Substitutions in a minibinder against a Clostridium DUF4912 protein

We start with a 65-residue minibinder set against a DUF4912 domain-containing protein from Clostridium. Every structure here, and every gain, loss or tie, is a computational estimate and not a measurement.

Target: MNSTKSKIVLMVQSARRVYCYFSVSPLFIKEFSDKHGEALWNGSKPVLKVYELHGNEENEIESIFIDTFADNWYIDLNKDAIDILVKLKRLLPDNTYIDVATSNKVTTPRMVESQDTSVYYKDIKE

Starting binder: GKVKKFTFPLPNKNAEEDEDPEIEVTVSVEYPYYPGEELSDYEVYEEYADEIFKEAREKHEELNQ

Backbone model:
Amino acid sequence: MNSTKSKIVLMVQSARRVYCYFSVSPLFIKEFSDKHGEALWNGSKPVLKVYELHGNEENEIESIFIDTFADNWYIDLNKDAIDILVKLKRLLPDNTYIDVATSNKVTTPRMVESQDTSVYYKDIKE
Amino acid sequence: GKVKKFTFPLPNKNAEEDEDPEIEVTVSVEYPYYPGEELSDYEVYEEYADEIFKEAREKHEELNQ
Repeated sequence: MNSTKSKIVLMVQSARRVYCYFSVSPLFIKEFSDKHGEALWNGSKPVLKVYELHGNEENEIESIFIDTFADNWYIDLNKDAIDILVKLKRLLPDNTYIDVATSNKVTTPRMVESQDTSVYYKDIKE
Repeated sequence: GKVKKFTFPLPNKNAEEDEDPEIEVTVSVEYPYYPGEELSDYEVYEEYADEIFKEAREKHEELNQ
């Protein structure tokens, strides 16, 4: 037996813009609802929290409330050349957060290097 | 139209412990071509970002069900 896990995947679009797509596992929702009640889940709000990485430290740089039914999002950053990850969370009605999924890590290029496509994708020459 | 290909190393969440943690996903984008107008790889990547990421997601999800 293998349960489907919640996920969030992060890709670089430009020096100051990234793209993510995500989903919440139906099993996670069921387990949460069985333990805490459906009303707590139904009252929660989805949040993308962006963290800048420094060694082993994560510093939150942005918190974005997204549309309840969204399954992808473009994130604009206020600087270039940073290492980041994004966490999908839910803000509960009691103002606490629960973790849903954590993305892969990406590094955005400097603005001056933004046209070097090797930092976005593998260059395939045919 | 012209075609450009983009390949992304994306997470392989179904990887066993001795498998690669990433899987390569290739997207082909067809765009209109007009004589005298030439788009760089980056210009295509930026202009067609929505299509590229949608296709990358679809292929990634298909491979990592």

The binder's helix lies across the target's strands, meeting Met11, Gln13, Tyr19, Tyr21 and Tyr74. The binder's first strand runs from the target's Tyr121 and Lys122 toward Met11. Each mutant is made from, and compared with, the best design so far, which we call the incumbent.

We begin with phenylalanine in place of Lys13, a binder loop residue that sits near the like charge of the target's Lys7. Basically, the substitution pushes predicted binding upward. The ring rests against the target's Lys7 and Val9, although the binder's Glu61 loses its salt bridge to Lys7 and its contact with Tyr21. Trading charge repulsion for nonpolar contact probably explains the gain. This mutant becomes the incumbent.

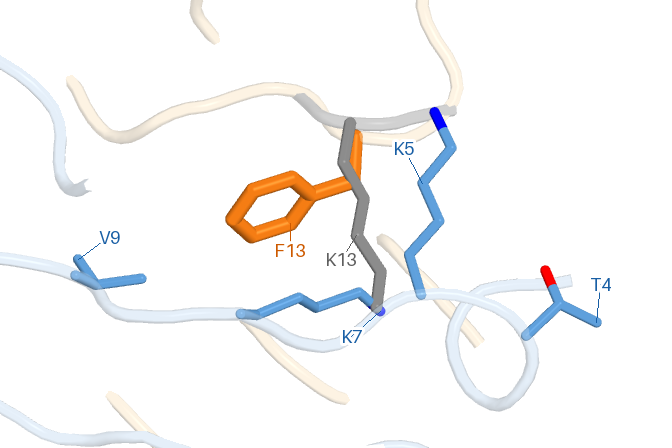
Phenylalanine in place of Lys13 near the target's Lys7 and Val9, with the old side chain gray, the new one orange and target residues blue. These views use one predicted model apiece and draw its polar contacts as dashes; the text counts only contacts that most of the models share.

Next come asparagine in place of Glu46, which grazes the target's Gln13, and arginine in place of His60, which hydrogen-bonds to the target's Tyr21. In the model, the pair renders the binder far less sticky. No reliable binding arrangement emerges. A long, charged arginine may suit the spot beside Tyr21 poorly, but we cannot separate the two substitutions, and neither is kept.

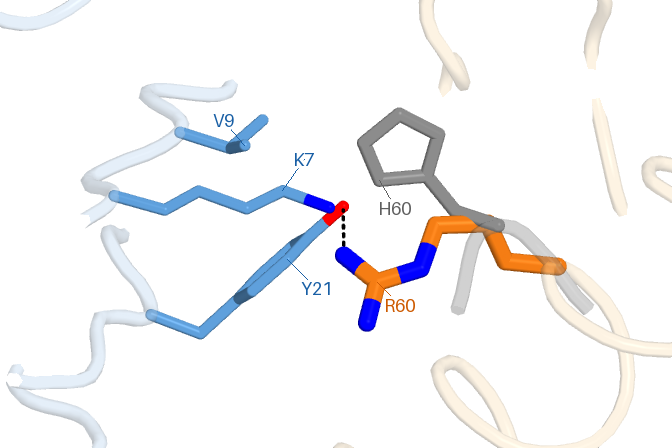
Arginine in place of His60, with the target's Lys7, Val9 and Tyr21.

Now take leucine in place of Glu46 alone, again at the edge of the target's Gln13. Here is the call: predicted binding is flat. Leucine only brushes the target's Gln13 and Ser14, while the binder's Ala49 gains contact with Gln13. The position seems too peripheral for a greasy side chain to help, and the incumbent stays.

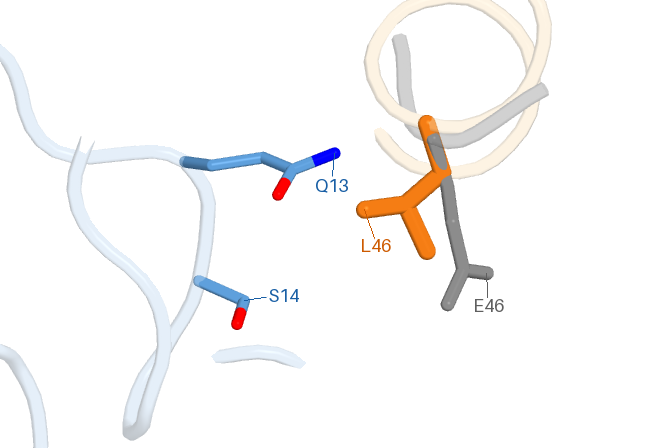
Leucine in place of Glu46, with the target's Gln13 and Ser14.

Consider proline in place of Phe53, a helix residue nestled among the target's Met11, Gln13, Tyr19 and Tyr74. Computed against the incumbent, the outcome is strongly negative for binding. The binder finds no dependable placement. Proline lacks the backbone NH that a helix needs, so it probably distorts this one in the middle of the interface. Phe53 stays.

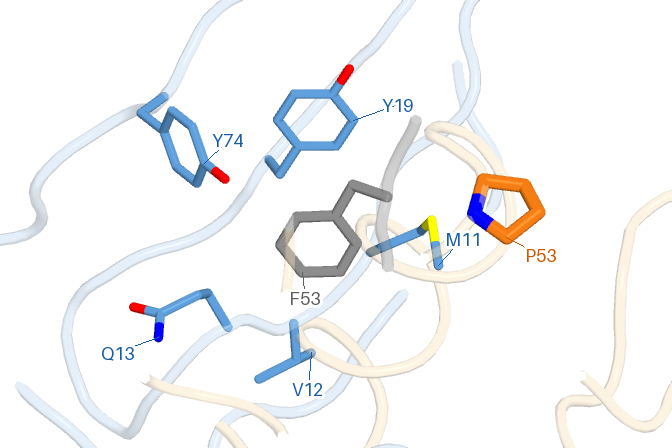
Proline in place of Phe53, laid onto the earlier design's pose, with the target's Met11, Gln13, Tyr19 and Tyr74.

The next mutant pairs proline in place of Phe53 with glutamate in place of Tyr42, which lies against the target's Gln115, Thr117 and Tyr120. Basically, the pair pushes predicted binding far downward. The binder shifts, glutamate finds no lasting partner, and proline keeps only the target's Tyr19 and Tyr74. Since proline alone is already so costly, we learn little about position 42. Both are dropped.

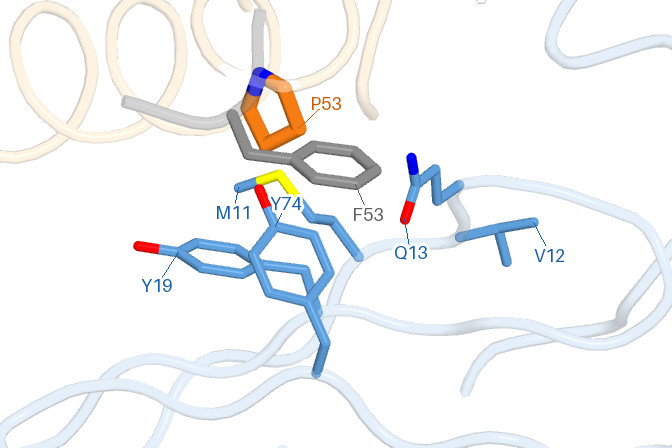
Proline in place of Phe53, with the target's Met11, Val12, Gln13, Tyr19 and Tyr74.

On the first strand, we put histidine in place of Lys5, which touches the target's Ile124. In the model, this leaves the binder about as sticky as before. Histidine keeps that contact, and the binder's Phe13 adds a backbone hydrogen bond to the target's Asn2. Either side chain apparently serves, and the incumbent holds.

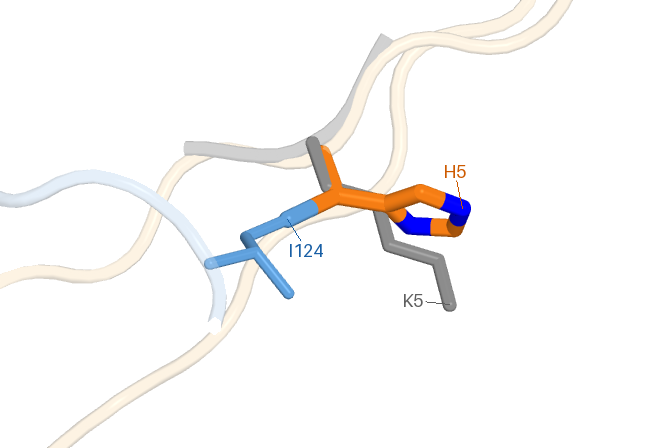
Histidine in place of Lys5, with the target's Ile124.

Nearby is isoleucine in place of Thr7, whose backbone hydrogen-bonds to that of the target's Lys122. The call is that predicted binding is flat. The bond survives, as a backbone bond can when only the side chain changes, and isoleucine adds contact with the target's Ile124. That seems worth little, so Thr7 remains.

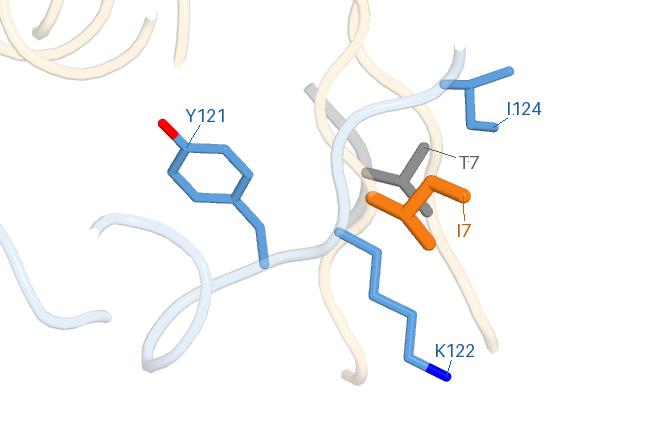
Isoleucine in place of Thr7, with the target's Tyr121, Lys122 and Ile124.

Now we combine leucine in place of Phe6, which leans on the target's Tyr121, with leucine in place of Arg57. That arginine lies against the target's Tyr21 and holds Asp71 by a salt bridge and a hydrogen bond to its backbone. Against the incumbent, the computed outcome is strongly negative for binding. Leu57 keeps only Tyr21, Leu6 has no stable contact, and the binder shifts, losing its bonds to the target's Lys122. Losing Asp71 is a plausible cause, though the pair cannot establish it. Neither is kept.

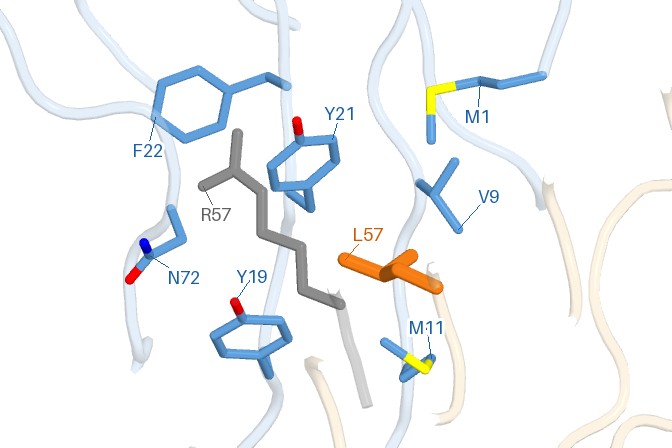
Leucine in place of Arg57, with the target's Val9, Met11, Tyr19, Tyr21 and Asn72.

We return to the helix with glutamine in place of Phe53, the ring among the target's Met11, Gln13, Tyr19 and Tyr74. Basically, this pushes predicted binding downward. Glutamine keeps the first three but not Tyr74, and the binder's Arg57 loosens its hold on the target's Asp71. A long, flexible polar group may fit this partly nonpolar site less well than the ring, which stays.

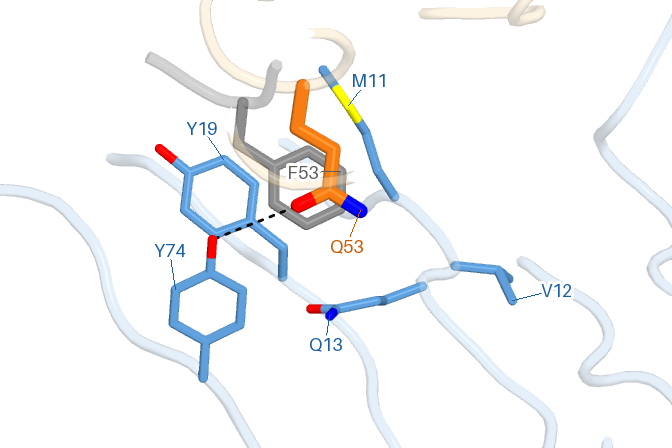
Glutamine in place of Phe53, with the target's Met11, Gln13, Tyr19 and Tyr74.

Next is arginine in place of Lys4, a binder residue with no regular target partner. In the model, the binder comes out no more or less sticky. Arginine finds no partner either, although the binder's Asp41 now touches the target's Thr117. Exchanging positive residues outside the interface presumably matters little, and the incumbent stays.

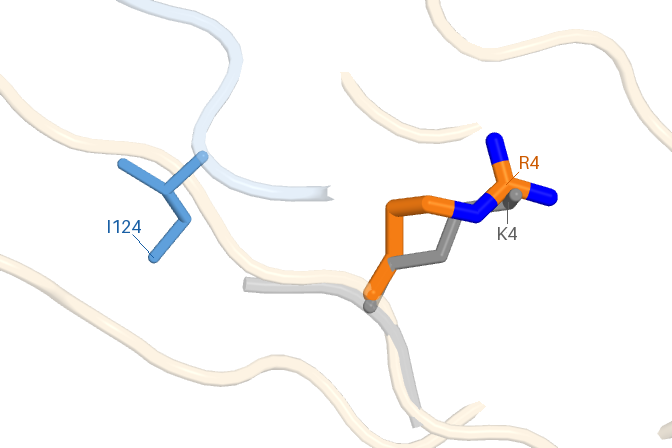
Arginine in place of Lys4, with the target's Ile124.

Take leucine in place of Asp41, near the like charge of the target's Asp123, together with arginine in place of Ala49, which skims the target's Gln13 and Tyr74. Here is the call: predicted binding is down. Leucine makes no lasting contact. Arginine presses against both of alanine's neighbors and gains a hydrogen bond to Tyr74 involving the backbone, but it approaches the target's positive Arg17, and the binder shifts. Bulk and repulsion may outweigh any relief at position 41, though neither effect is isolated. We keep neither substitution.

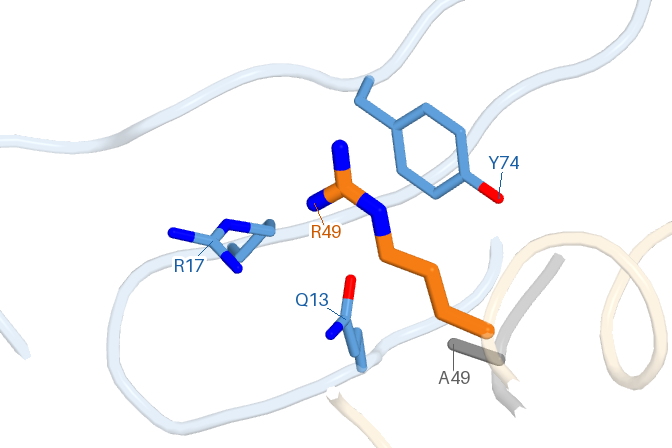
Arginine in place of Ala49, with the target's Gln13, Arg17 and Tyr74.

Now comes isoleucine in place of Phe6, the ring beside the target's Tyr121. Computed against the incumbent, the outcome is flat for binding. Isoleucine just reaches the target's Ile124, and the binder shifts, giving up its backbone bond and salt bridge to the target's Lys122. Those links therefore look dispensable, and their loss alone is unlikely to explain the earlier declines. Phe6 remains.

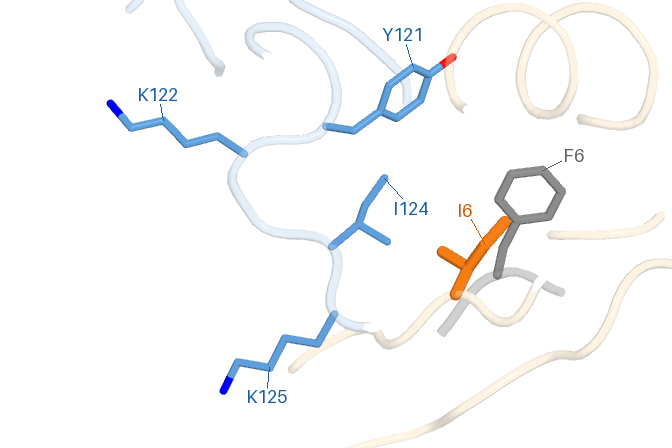
Isoleucine in place of Phe6, with the target's Tyr121, Lys122 and Ile124.

The next mutant has leucine in place of Pro9, which has no consistent target contact, and serine in place of Phe53, which touches the target's Met11, Gln13, Tyr19 and Tyr74. Basically, the pair pushes predicted binding upward. Serine touches Tyr19 and hydrogen-bonds to Gln13, which also gains bonds from the binder's Asp50 and the backbone of Ala49. Asp50 gives up its bond to Tyr74, and Leu9 stays clear of the target. A small side chain may let the helix settle around Gln13, but removing proline may also steady the strand, so the credit goes to the pair. It becomes the incumbent.

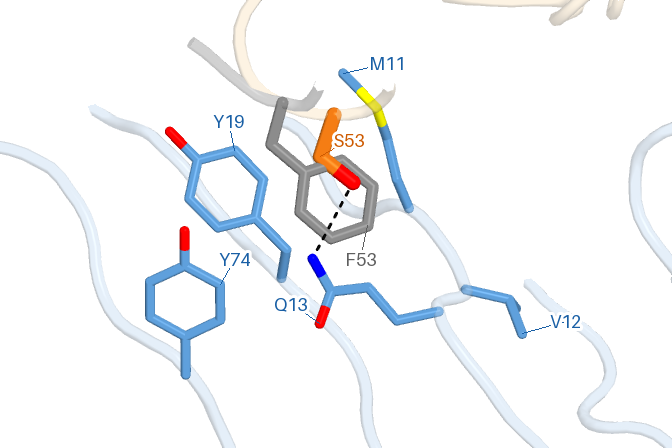
Serine in place of Phe53, with the target's Met11, Gln13, Tyr19 and Tyr74.

We then put aspartate in place of Leu10, a binder strand residue resting on the target's Met11. In the model, this renders the binder far less sticky, with no trustworthy arrangement of the complex. Burying a charge against methionine is probably costly, and aspartate is also a poor strand former. Leu10 stays.

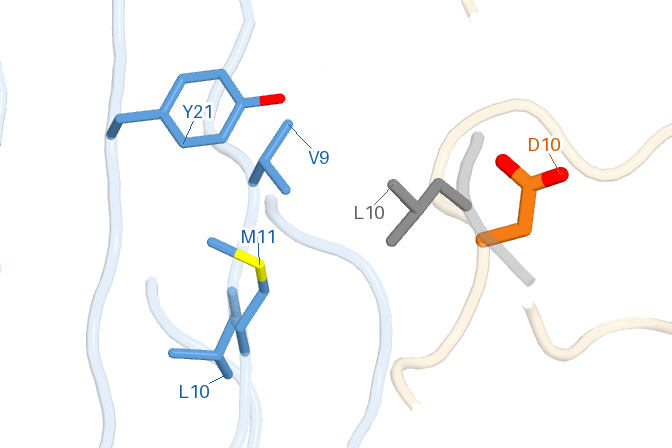
Aspartate in place of Leu10, with the target's Val9, Met11 and Tyr21.

Consider isoleucine in place of Arg57, which lies along the target's Tyr21 and forms a salt bridge with Asp71. The call is that predicted binding is sharply down. Isoleucine touches the target's Met11, Tyr19 and Tyr21 but cannot pair with Asp71. As with leucine here, the salt bridge is gone, which suggests that nonpolar contact cannot replace it. Arg57 is retained.

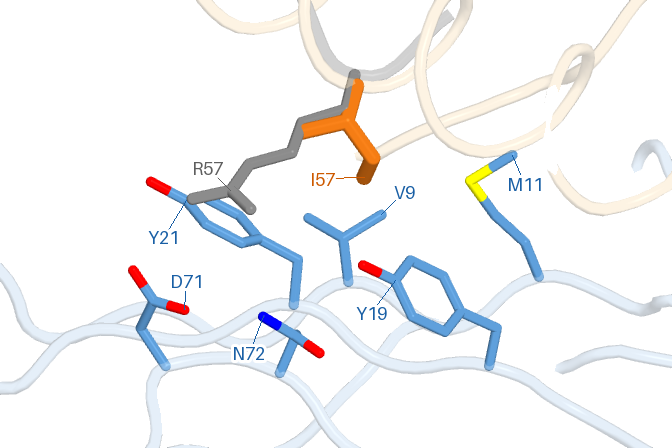
Isoleucine in place of Arg57, with the target's Met11, Tyr19, Tyr21 and Asp71.

Next is aspartate in place of Ser53, which bonds to the target's Gln13 and touches Tyr19. Against the incumbent, the computed outcome is strongly negative for binding. Aspartate keeps both contacts and adds the target's Met11, but the backbone bond from the binder's Ala49 to Gln13 disappears. The likely cost is a charge shielded from water with no opposite charge to meet it. Serine stays.

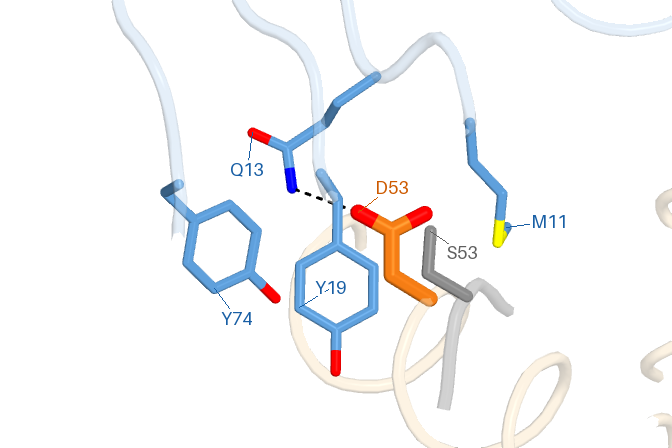
Aspartate in place of Ser53, with the target's Met11, Gln13, Tyr19 and Tyr74.

Now we try tyrosine in place of Leu10 and valine in place of Ala56, two binder positions that both touch the target's Met11. Basically, the pair pushes predicted binding downward. Both still reach Met11, and tyrosine adds the target's Val9, but the binder's Phe8 loses Met11. The larger side chains may crowd the site, though we cannot say which is responsible. Both are dropped.

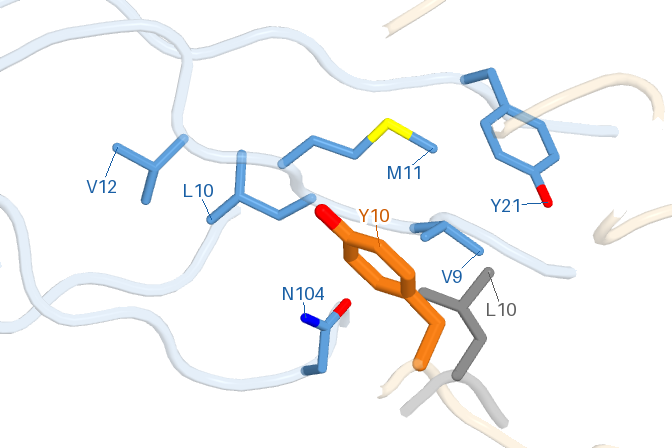
Tyrosine in place of Leu10, with the target's Val9, Met11 and Tyr21.

Take proline in place of Glu61, a helix residue that touches the target's Tyr21 in the incumbent. In the model, this renders the binder less sticky. Proline and the binder's His60 both lose their close fit against Tyr21, while its Glu62 and Leu63 pick up target contacts. The end of the helix probably rearranges, and Glu61 is kept.

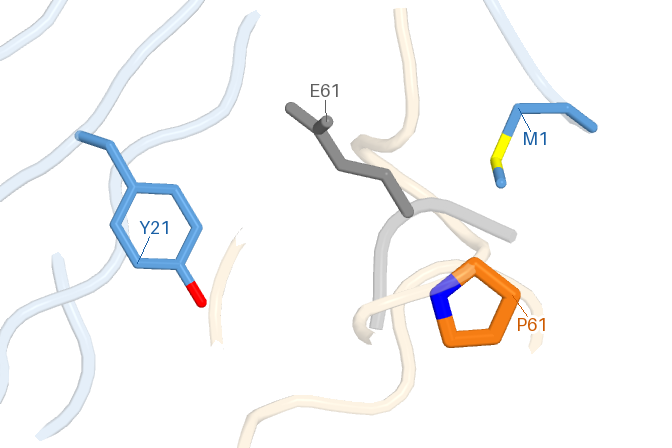
Proline in place of Glu61, with the target's Met1 and Tyr21.

The best design overall carries leucine in place of Pro9, phenylalanine in place of Lys13 and serine in place of Phe53. Its predicted binding is far better than that of the start, and its interface is modelled with confidence.

Final binder: GKVKKFTFLLPNFNAEEDEDPEIEVTVSVEYPYYPGEELSDYEVYEEYADEISKEAREKHEELNQ

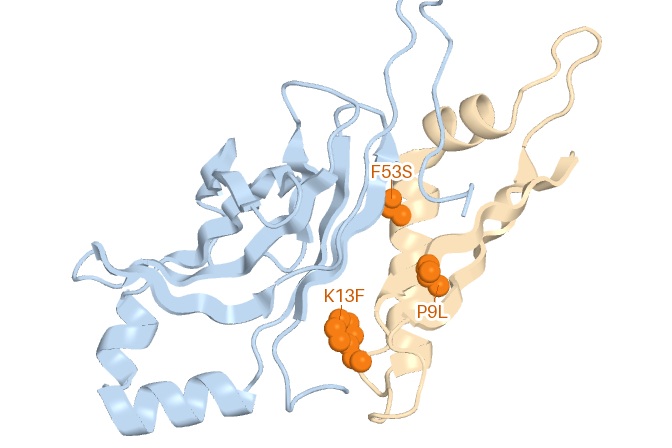
The whole final complex, with the target pale blue, the binder pale orange and the side chains that differ from the start as orange spheres.

What does this target want? The predictions favor nonpolar cover for its Met11, supplied by the binder's Phe8, Leu10 and Ala56, and a ring at binder position 13, rather than lysine, against its Lys7 and Val9. They favor hydrogen bonds to its Gln13 from the binder's Asp50, the backbone of Ala49 and a small, neutral Ser53, a serine tested only alongside Leu9. They also favor arginine at binder position 57 to pair with the target's Asp71. The binder's His60 and Glu61 at the target's Tyr21, and its Tyr42 and Tyr45 at the target's Tyr120 and Tyr121, complete the modelled interface.

Binder positions 4 to 7 and 46 tolerate the single substitutions tried. The predictions disfavor proline in the contacting helix, negative charge at binder positions 10 and 53, and a nonpolar replacement for Arg57. Less certainly, they disfavor extra bulk around the target's Met11 and positive charge near its Arg17.